The target was a carboxymuconolactone decarboxylase-like domain-containing protein from Dyadobacter.

Target sequence: MSHRKPTSELTPQAFAAVREIEKYVASTGLDKMHYKLIKIRASQINGCGFCLDMHARQARELGMSEQHIYMLSAWREANIYTEEEKSILALTEQVTLIHRGGVTDAVYNHAVELLGEEYTKAVVMGVVAISAWNRIMITDQVAVNAPAAHAVERHV

Starting minibinder sequence: RAEELYEAAQRALAEAMDLLHYFYDIPGHDDDGEIDKPAERRAMRRVDELLRESAALRREAEQ

Folding the sequences together gives this model.
């Protein structure tokens, strides 16, 4: 359990800034199943347990199979992902691990071929968004929560 | 006592983050990608309420 004050408490404006990125990504038409793959894979790479747990749970609620979720860390070895999903995952990994040489022409051009240029950029922005949350949640030492069944309410 | 308050604060934070991502990630692809502005305001008000609740519980735990 962490006693670091959360970023949301000390600087609500920082949370608001990342929410604007999410609002932008929502406006691009990025598919919700694709976005969950992006968020889960990036969270695995960055080691954000809080984000990984939450997004895997939401993906399951969307109907993503358990196999689709737990094979993500080894997606290259799995035949269950479509070519579009594989192109998104390859791009997600390189954008997340940007320090390892950026995004290669092979990965970028293949994504553009399958998804188009605008959608490829939407994927990049989705990775930017989740990476911001990963950094914040990891820095704040936000624990993985095992909430009671009633802990999440989404009626607005 | 203090640990219970920290756990409650964590649950409130988790609930806020779940709602935030649910709103923008899951329904944002429906019908031309348009965001229902009134629904967004309601959801974000609830997110902000949960974040304030989390902060208040943490402050209480630190007393």
């Amino acid at each position: 359990m962490s006693h670091r004050k959360p970023t949301s408490e000390l600087t609500p404006q920082a949370f608001a800034a990342v929410r604007e990125i999410e609002k932008y990504v929502a406006s691009t038409g990025l598919d919700k199943m694709h976005y969950k793959l992006i968020k889960i894979r990036a969270s695995q790479i960055n080691g954000c347990g809080f984000c990984l747990d939450m997004h895997a749970r939401q993906a399951r609620e969307l109907g993503m199979s358990e196999q689709h979720i737990y094979m993500l860390s080894a997606w290259r070895e799995a035949n269950i992902y479509t070519e579009e999903e594989k192109s998104i995952l390859a791009l997600t990994e390189q954008v997340t691990l940007i320090h390892r040489g950026g995004v290669t022409d092979a990965v970028y051009n293949h994504a553009v071929e399958l998804l188009g240029e605008e959608y490829t950029k939407a994927v990049v922005m989705g990775v930017v968004a989740i990476s911001a949350w990963n950094r914040i949640m990891i820095t704040d030492q936000v624990a993985v929560n095992a909430p009671a069944a009633h802990a999440v309410e989404r009626h607005v | 006592r203090a640990e219970e308050l920290y756990e409650a604060a964590q649950r409130a934070l988790a609930e806020a983050m779940d709602l935030l991502h649910y709103f923008y990630d899951i329904p944002g692809h429906d019908d031309d990608g348009e965001i229902d502005k009134p629904a967004e305001r309601r959801a974000m008000r609830r997110v902000d309420e949960l974040l304030r609740e989390s902060a208040a519980l943490r402050r209480e735990a630190e007393q």

All structures and all effects on binding described here were computed, not measured.

## Step 1: Position 20

Changing L to H at position 20, in the binder's first helix, was predicted to be severely damaging. Both side chains lay against target R19 and W133, so histidine may have been a poorer partner for their nonpolar surfaces in this background. The starting design remained the running best.

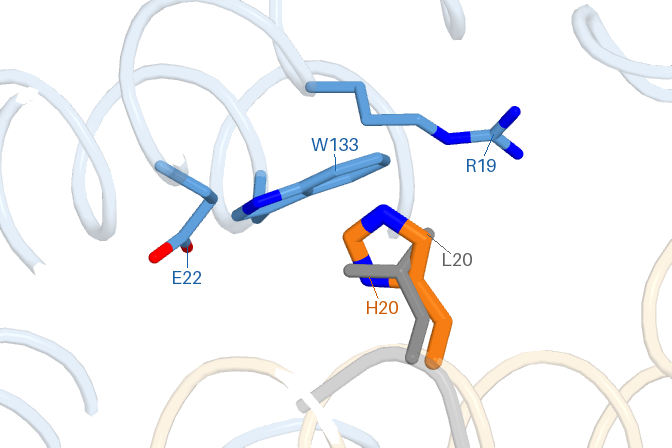
L to H at position 20 near target R19, E22 and W133, with the old side chain gray, the new one orange and target residues blue. Dashes in these pictures mark polar contacts in a single prediction; the text follows the consensus of the predictions, so the two can differ.

## Step 2: Positions 3, 22, 25 and 44

Together, E to D at position 3, Y to A at 22, D to E at 25 and M to I at 44 were predicted to be damaging and were dropped. Binder A22 lost the tyrosine's contact with target R154, while binder E25 kept the salt bridges to target K36 and K39. Binder D18 and D48 also lost their bridges to target R154 and R19, respectively. Any of these losses could have contributed.

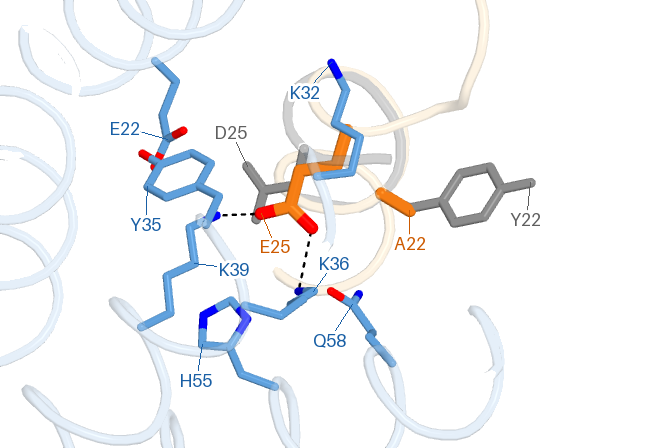
D to E at position 25 and Y to A at 22, with target residues including K36, K39 and Q58.

## Step 3: Position 29

H to R at position 29, in the binder's loop, was predicted to be advantageous and gave a new running best. The histidine had no stable partner, whereas arginine hydrogen-bonded to the backbone of target A26. Its longer reach probably let the loop add an anchor.

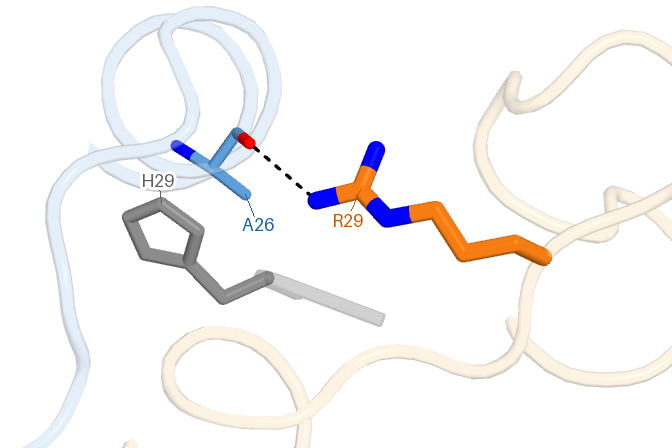
H to R at position 29 beside target A26, with the old binder overlaid on the new pose.

## Step 4: Position 19

The prediction for L to R at position 19 was damaging, so leucine stayed. From the first helix it had rested against target R154, but arginine found no lasting contact. Leucine can lie along an arginine's hydrocarbon stem, whereas a second positive charge was plausibly repelled.

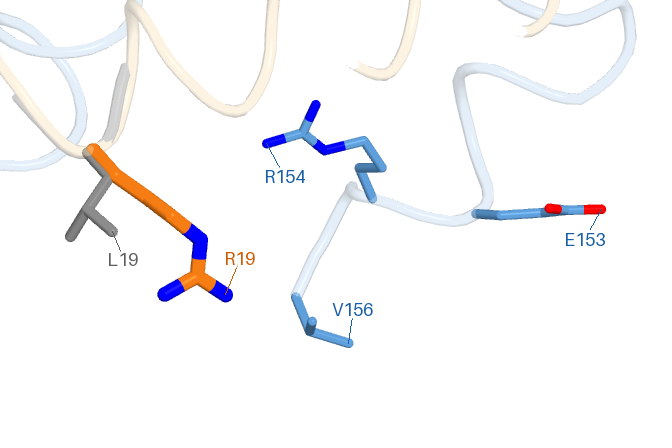
L to R at position 19 near target E153, R154 and V156.

## Step 5: Positions 15, 20, 22 and 27

This step combined E to A at position 15, L to H at 20, Y to W at 22 and P to G at 27, all in the first helix. The set was predicted to be advantageous and was carried forward.

Binder W22 spanned target R154 and V156, where tyrosine had reached only R154. Binder H20 added a hydrogen bond to target R19 and a contact with target E22. Position 15 traded target V152 for H150, and binder G27 had no regular partner. Since the same histidine had fared badly alone in step 1, either its new surroundings suited it better or the other changes outweighed its cost.

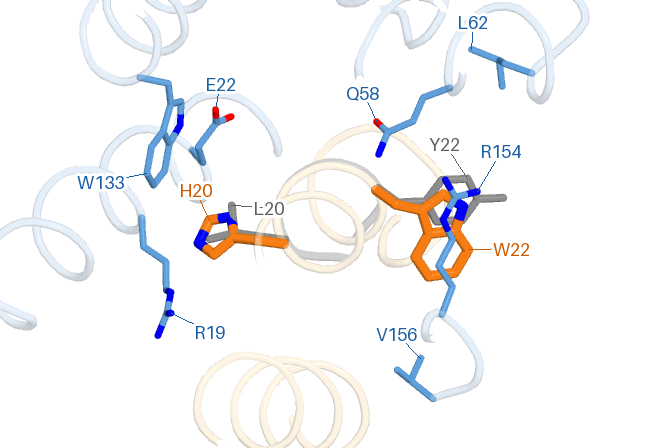
L to H at position 20 and Y to W at 22, with target residues including R19, E22, R154 and V156.

## Step 6: Positions 21, 26 and 33

H to W at position 21, I to S at 26 and G to V at 33 were jointly predicted to be damaging and were not kept. Binder W21 reached further, to target F50 and C51, but lost the hydrogen bond to target K39. The small binder S26 retained target L62 while letting go of K32, K36 and Q58. In the loop, position 33 only grazed the target either way.

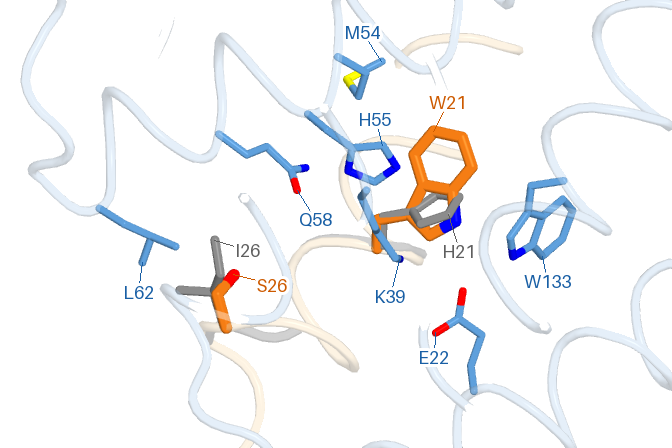
H to W at position 21 and I to S at 26, with target residues including K39, H55, L62 and W133.

## Step 7: Positions 11, 21, 31 and 46

Next came R to P at position 11, H to F at 21, D to Q at 31 and R to K at 46, a set predicted to be damaging and discarded. Binder F21 still sat against target M54, H55 and W133, but its ring could not hydrogen-bond to target K39. Positions 31 and 46 lost salt bridges to target K32 and E153, respectively, and proline may have strained the first helix.

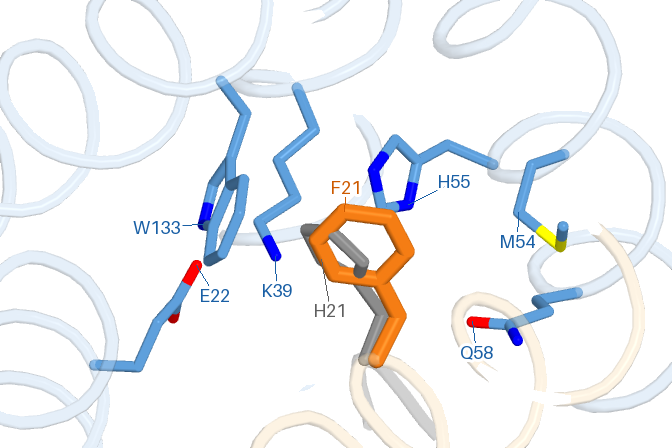
H to F at position 21, with target residues including K39, M54, H55 and W133.

## Step 8: Position 26

On its own, I to V at position 26 was predicted to be damaging, leaving the running best unchanged. Near the end of the first helix, valine preserved the backbone hydrogen bond to target K32 and the contact with target L62, but no longer reached target K36 or Q58. Isoleucine's extra carbon apparently helped fill that space.

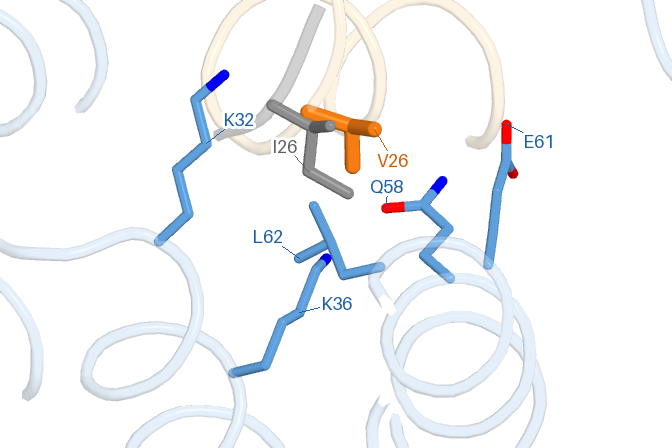
I to V at position 26 among target K32, K36, Q58, E61 and L62.

## Step 9: Positions 6, 22 and 29

A design with Y to R at position 6, W to R at 22 and R to H at 29 was set aside, as the changes were predicted to be damaging. Binder R6 lost the contact with target H3. Binder R22 gained a salt bridge to target E61 but left target R154 and V156. Binder H29 bonded to the backbone of target A26, yet lacked the bonds arginine had by then formed with target L30 and K32. The new pairings seemingly did not repay the losses.

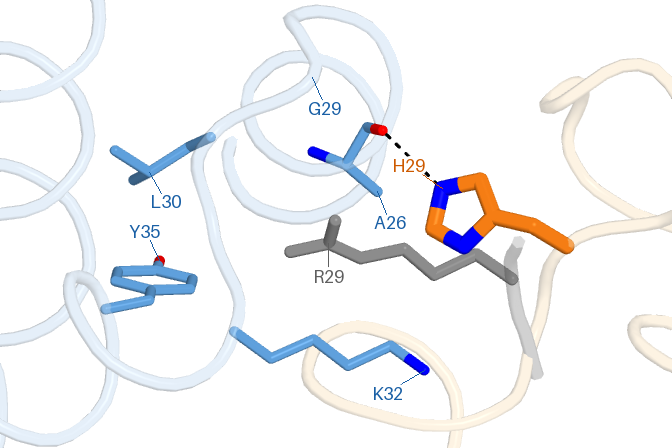
R to H at position 29 near target A26, G29, L30, K32 and Y35.

## Step 10: Position 58

R to Q at position 58, in the second helix, was predicted to be tolerated, with essentially no difference, and arginine was retained. Glutamine kept a hydrogen bond to the backbone of target R4 while losing target H3, P6 and the salt bridge to E9. That suggested the positive charge was dispensable here.

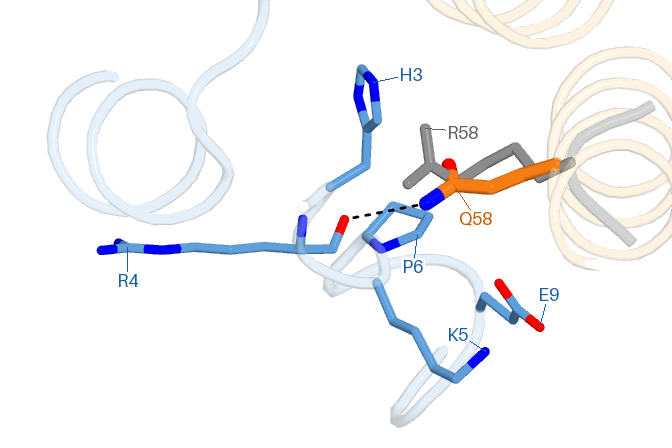
R to Q at position 58 beside target H3, R4, K5, P6 and E9.

## Step 11: Positions 10, 38 and 44

Together, Q to N at position 10, P to A at 38 and M to R at 44 were predicted to be advantageous and entered the running best. Binder N10 kept the hydrogen bond to the backbone of target A143 and added one to target N145, so the shorter amide may have fitted that loop better. Binder A38 touched nothing on the target, though it could have steadied the second helix. Binder R44 still met target R19, despite like charges on target R19 and K23. No single change could be credited.

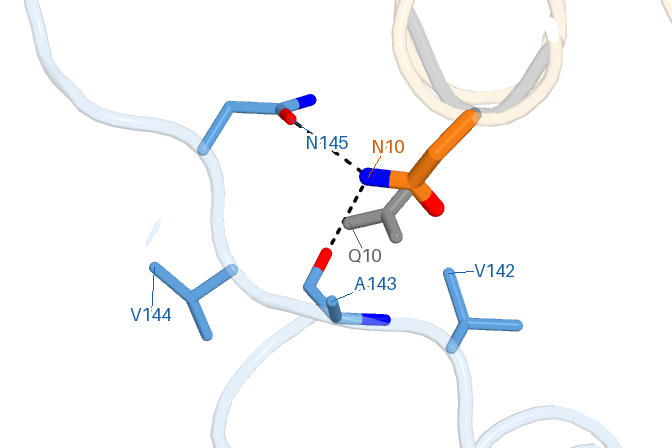
Q to N at position 10 beside target V142, A143, V144 and N145.

## Step 12: Position 58

Changing R to V at position 58 was predicted to be damaging and was not adopted. Valine touched target P6 but lost target K5 and the salt bridge to target E9. Given the tolerance for glutamine, a likelier cause than lost charge was the lack of a long polar side chain, or valine's lower preference for helices.

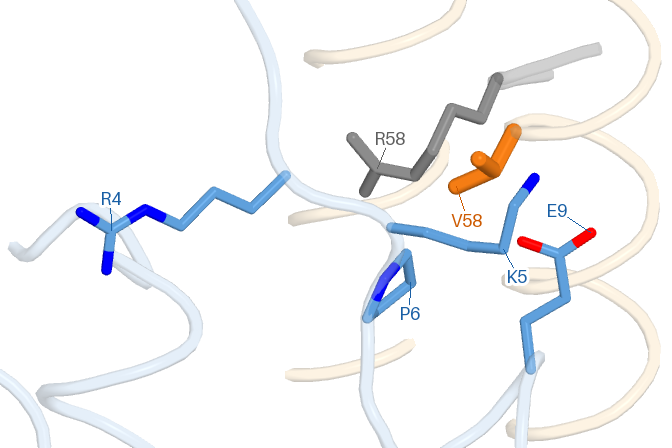
R to V at position 58 beside target R4, K5, P6 and E9.

## Step 13: Positions 15, 25 and 31

The combination of A to R at position 15, D to E at 25 and D to H at 31 was predicted to be severely damaging and was rejected. Binder E25 kept its bridges to target K36 and K39 but came near the like charge of target E22. Binder R15 met target A151, and position 31 went from glancing contacts to no stable ones. Binder H20 also lost target F15 and its hydrogen bond to target E22. These shifts did not clearly explain so large a drop.

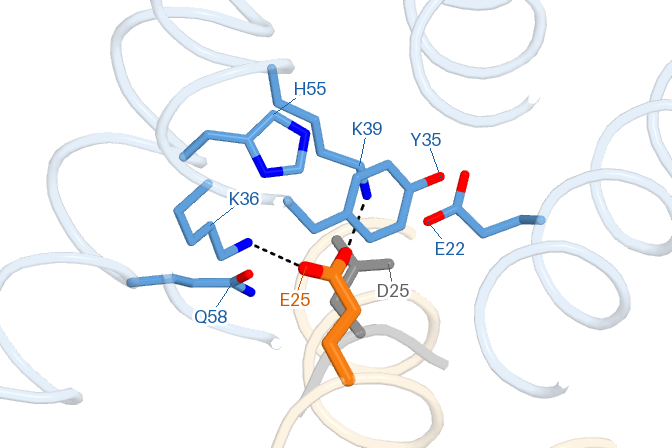
D to E at position 25, with target residues including E22, Y35, K36 and K39.

## Step 14: Positions 10, 17, 21 and 22

For N to Q at position 10, M to W at 17, H to I at 21 and W to Q at 22, the prediction was severely damaging, and none was kept. The binder could not be placed reliably, so its new contacts were unknown. Binder M17 had nestled among target F15, F50 and W133, with binder H21 a helical turn away. Tryptophan may have crowded that patch, and isoleucine could not have reproduced histidine's hydrogen bonds.

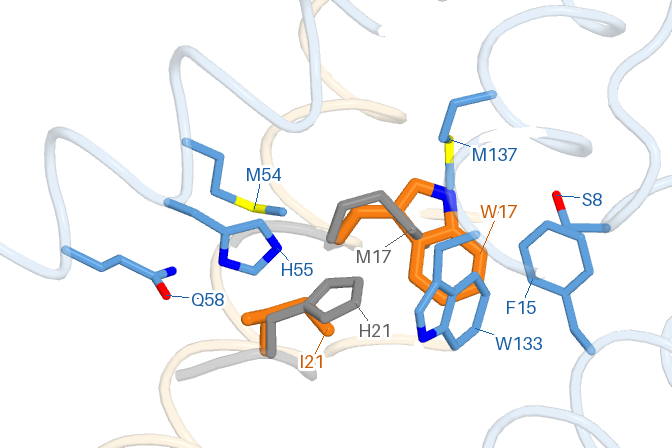
H to I at position 21 and M to W at 17, with target residues including F15, M54, H55 and W133.

## Step 15: Position 32

D to R at position 32 was predicted to be tolerated, a neutral result that left the running best in place. Both loop residues only brushed target A26, S27 and G29, which probably explained why reversing the charge mattered so little.

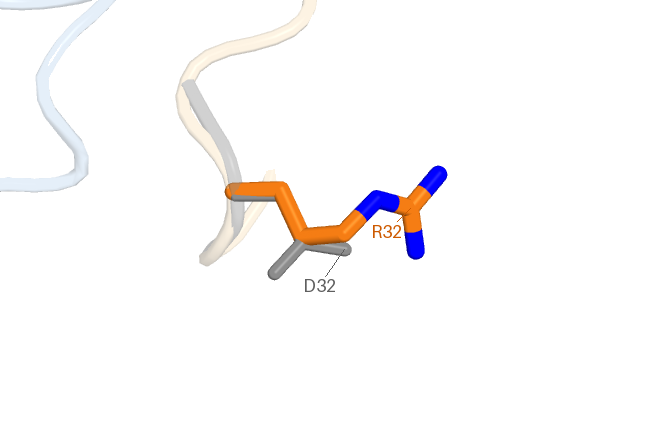
D to R at position 32, with no target residue near enough to be drawn.

## Step 16: Positions 26, 39, 44 and 47

I to F at position 26, A to L at 39, R to Q at 44 and V to I at 47 were predicted to be damaging as a group and were dropped. Binder F26 kept isoleucine's neighbours, but both it and binder R29 lost their backbone hydrogen bonds to target K32, perhaps because the ring displaced the loop. Binder L39 gained target V156 and binder Q44 removed a like-charge pairing, evidently without compensating. Binder I47 made no persistent contact.

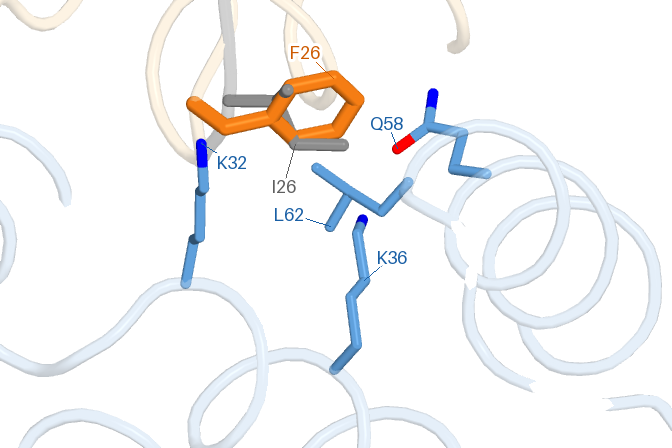
I to F at position 26 among target K32, K36, Q58 and L62.

## Step 17: Positions 15, 20, 22 and 29

This step made A to E at position 15, H to L at 20, W to D at 22 and R to H at 29. It was predicted to be severely damaging, and the running best stood. Binder D22 lost the ring's contact with target R154, and binder D18 lost its bridge to that arginine. Binder H29 lacked the bonds to target L30 and K32. Binder L20 exchanged target F15 and E22 for W133, while binder E15 found no partner. Several anchors probably weakened at once.

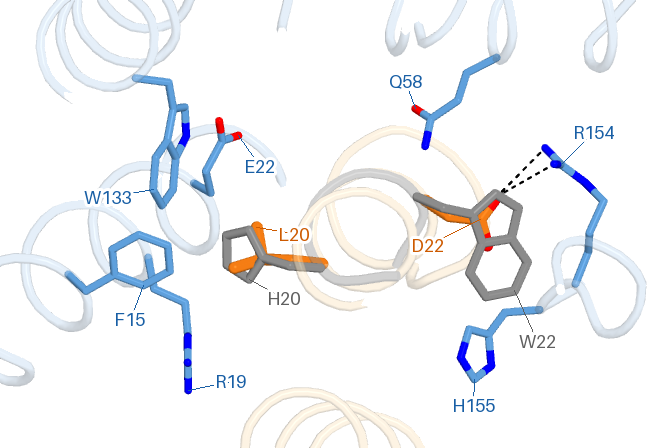
H to L at position 20 and W to D at 22, with target residues including R19, E22, W133 and R154.

## The resulting design and the target's preferences

The overall best was the design from step 11, predicted to be far better than the start. It carried Q to N at position 10, E to A at 15, L to H at 20, Y to W at 22, P to G at 27, H to R at 29, P to A at 38 and M to R at 44.

Final sequence: RAEELYEAANRALAAAMDLHHWFYDIGGRDDDGEIDKAAERRARRRVDELLRESAALRREAEQ

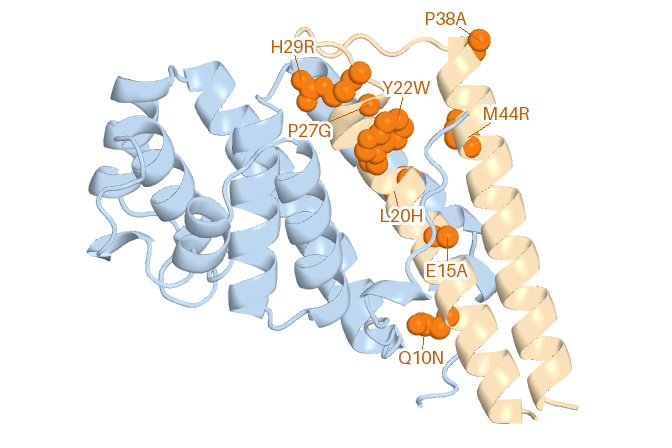
The final complex, with the target pale blue, the binder pale orange and side chains that differ from the start as orange spheres.

The predictions favored an interface carried mainly by the binder's first helix. Nonpolar L13, A14 and M17 covered a patch including target F15, F50, W133 and V142. Acidic binder residues met the surrounding positive charges, D18 with target R57 and R154, and D25 with target K36 and K39. Binder H21 offered a ring that could also hydrogen-bond. None of these positions was varied alone, so their roles were inferred.

The clearest preferences, from single changes, were for leucine at binder position 19, isoleucine at 26, arginine at 29 and a long polar residue at 58. An aromatic at 22 and asparagine at 10 were supported only within combinations, and histidine at 20 was carried forward only in company.

The predictions argued against a positive charge at binder position 19, a shorter side chain at 26 and valine at 58. Less directly, they disfavored replacing binder H21, removing the ring at 22 or lengthening binder D25 to glutamate.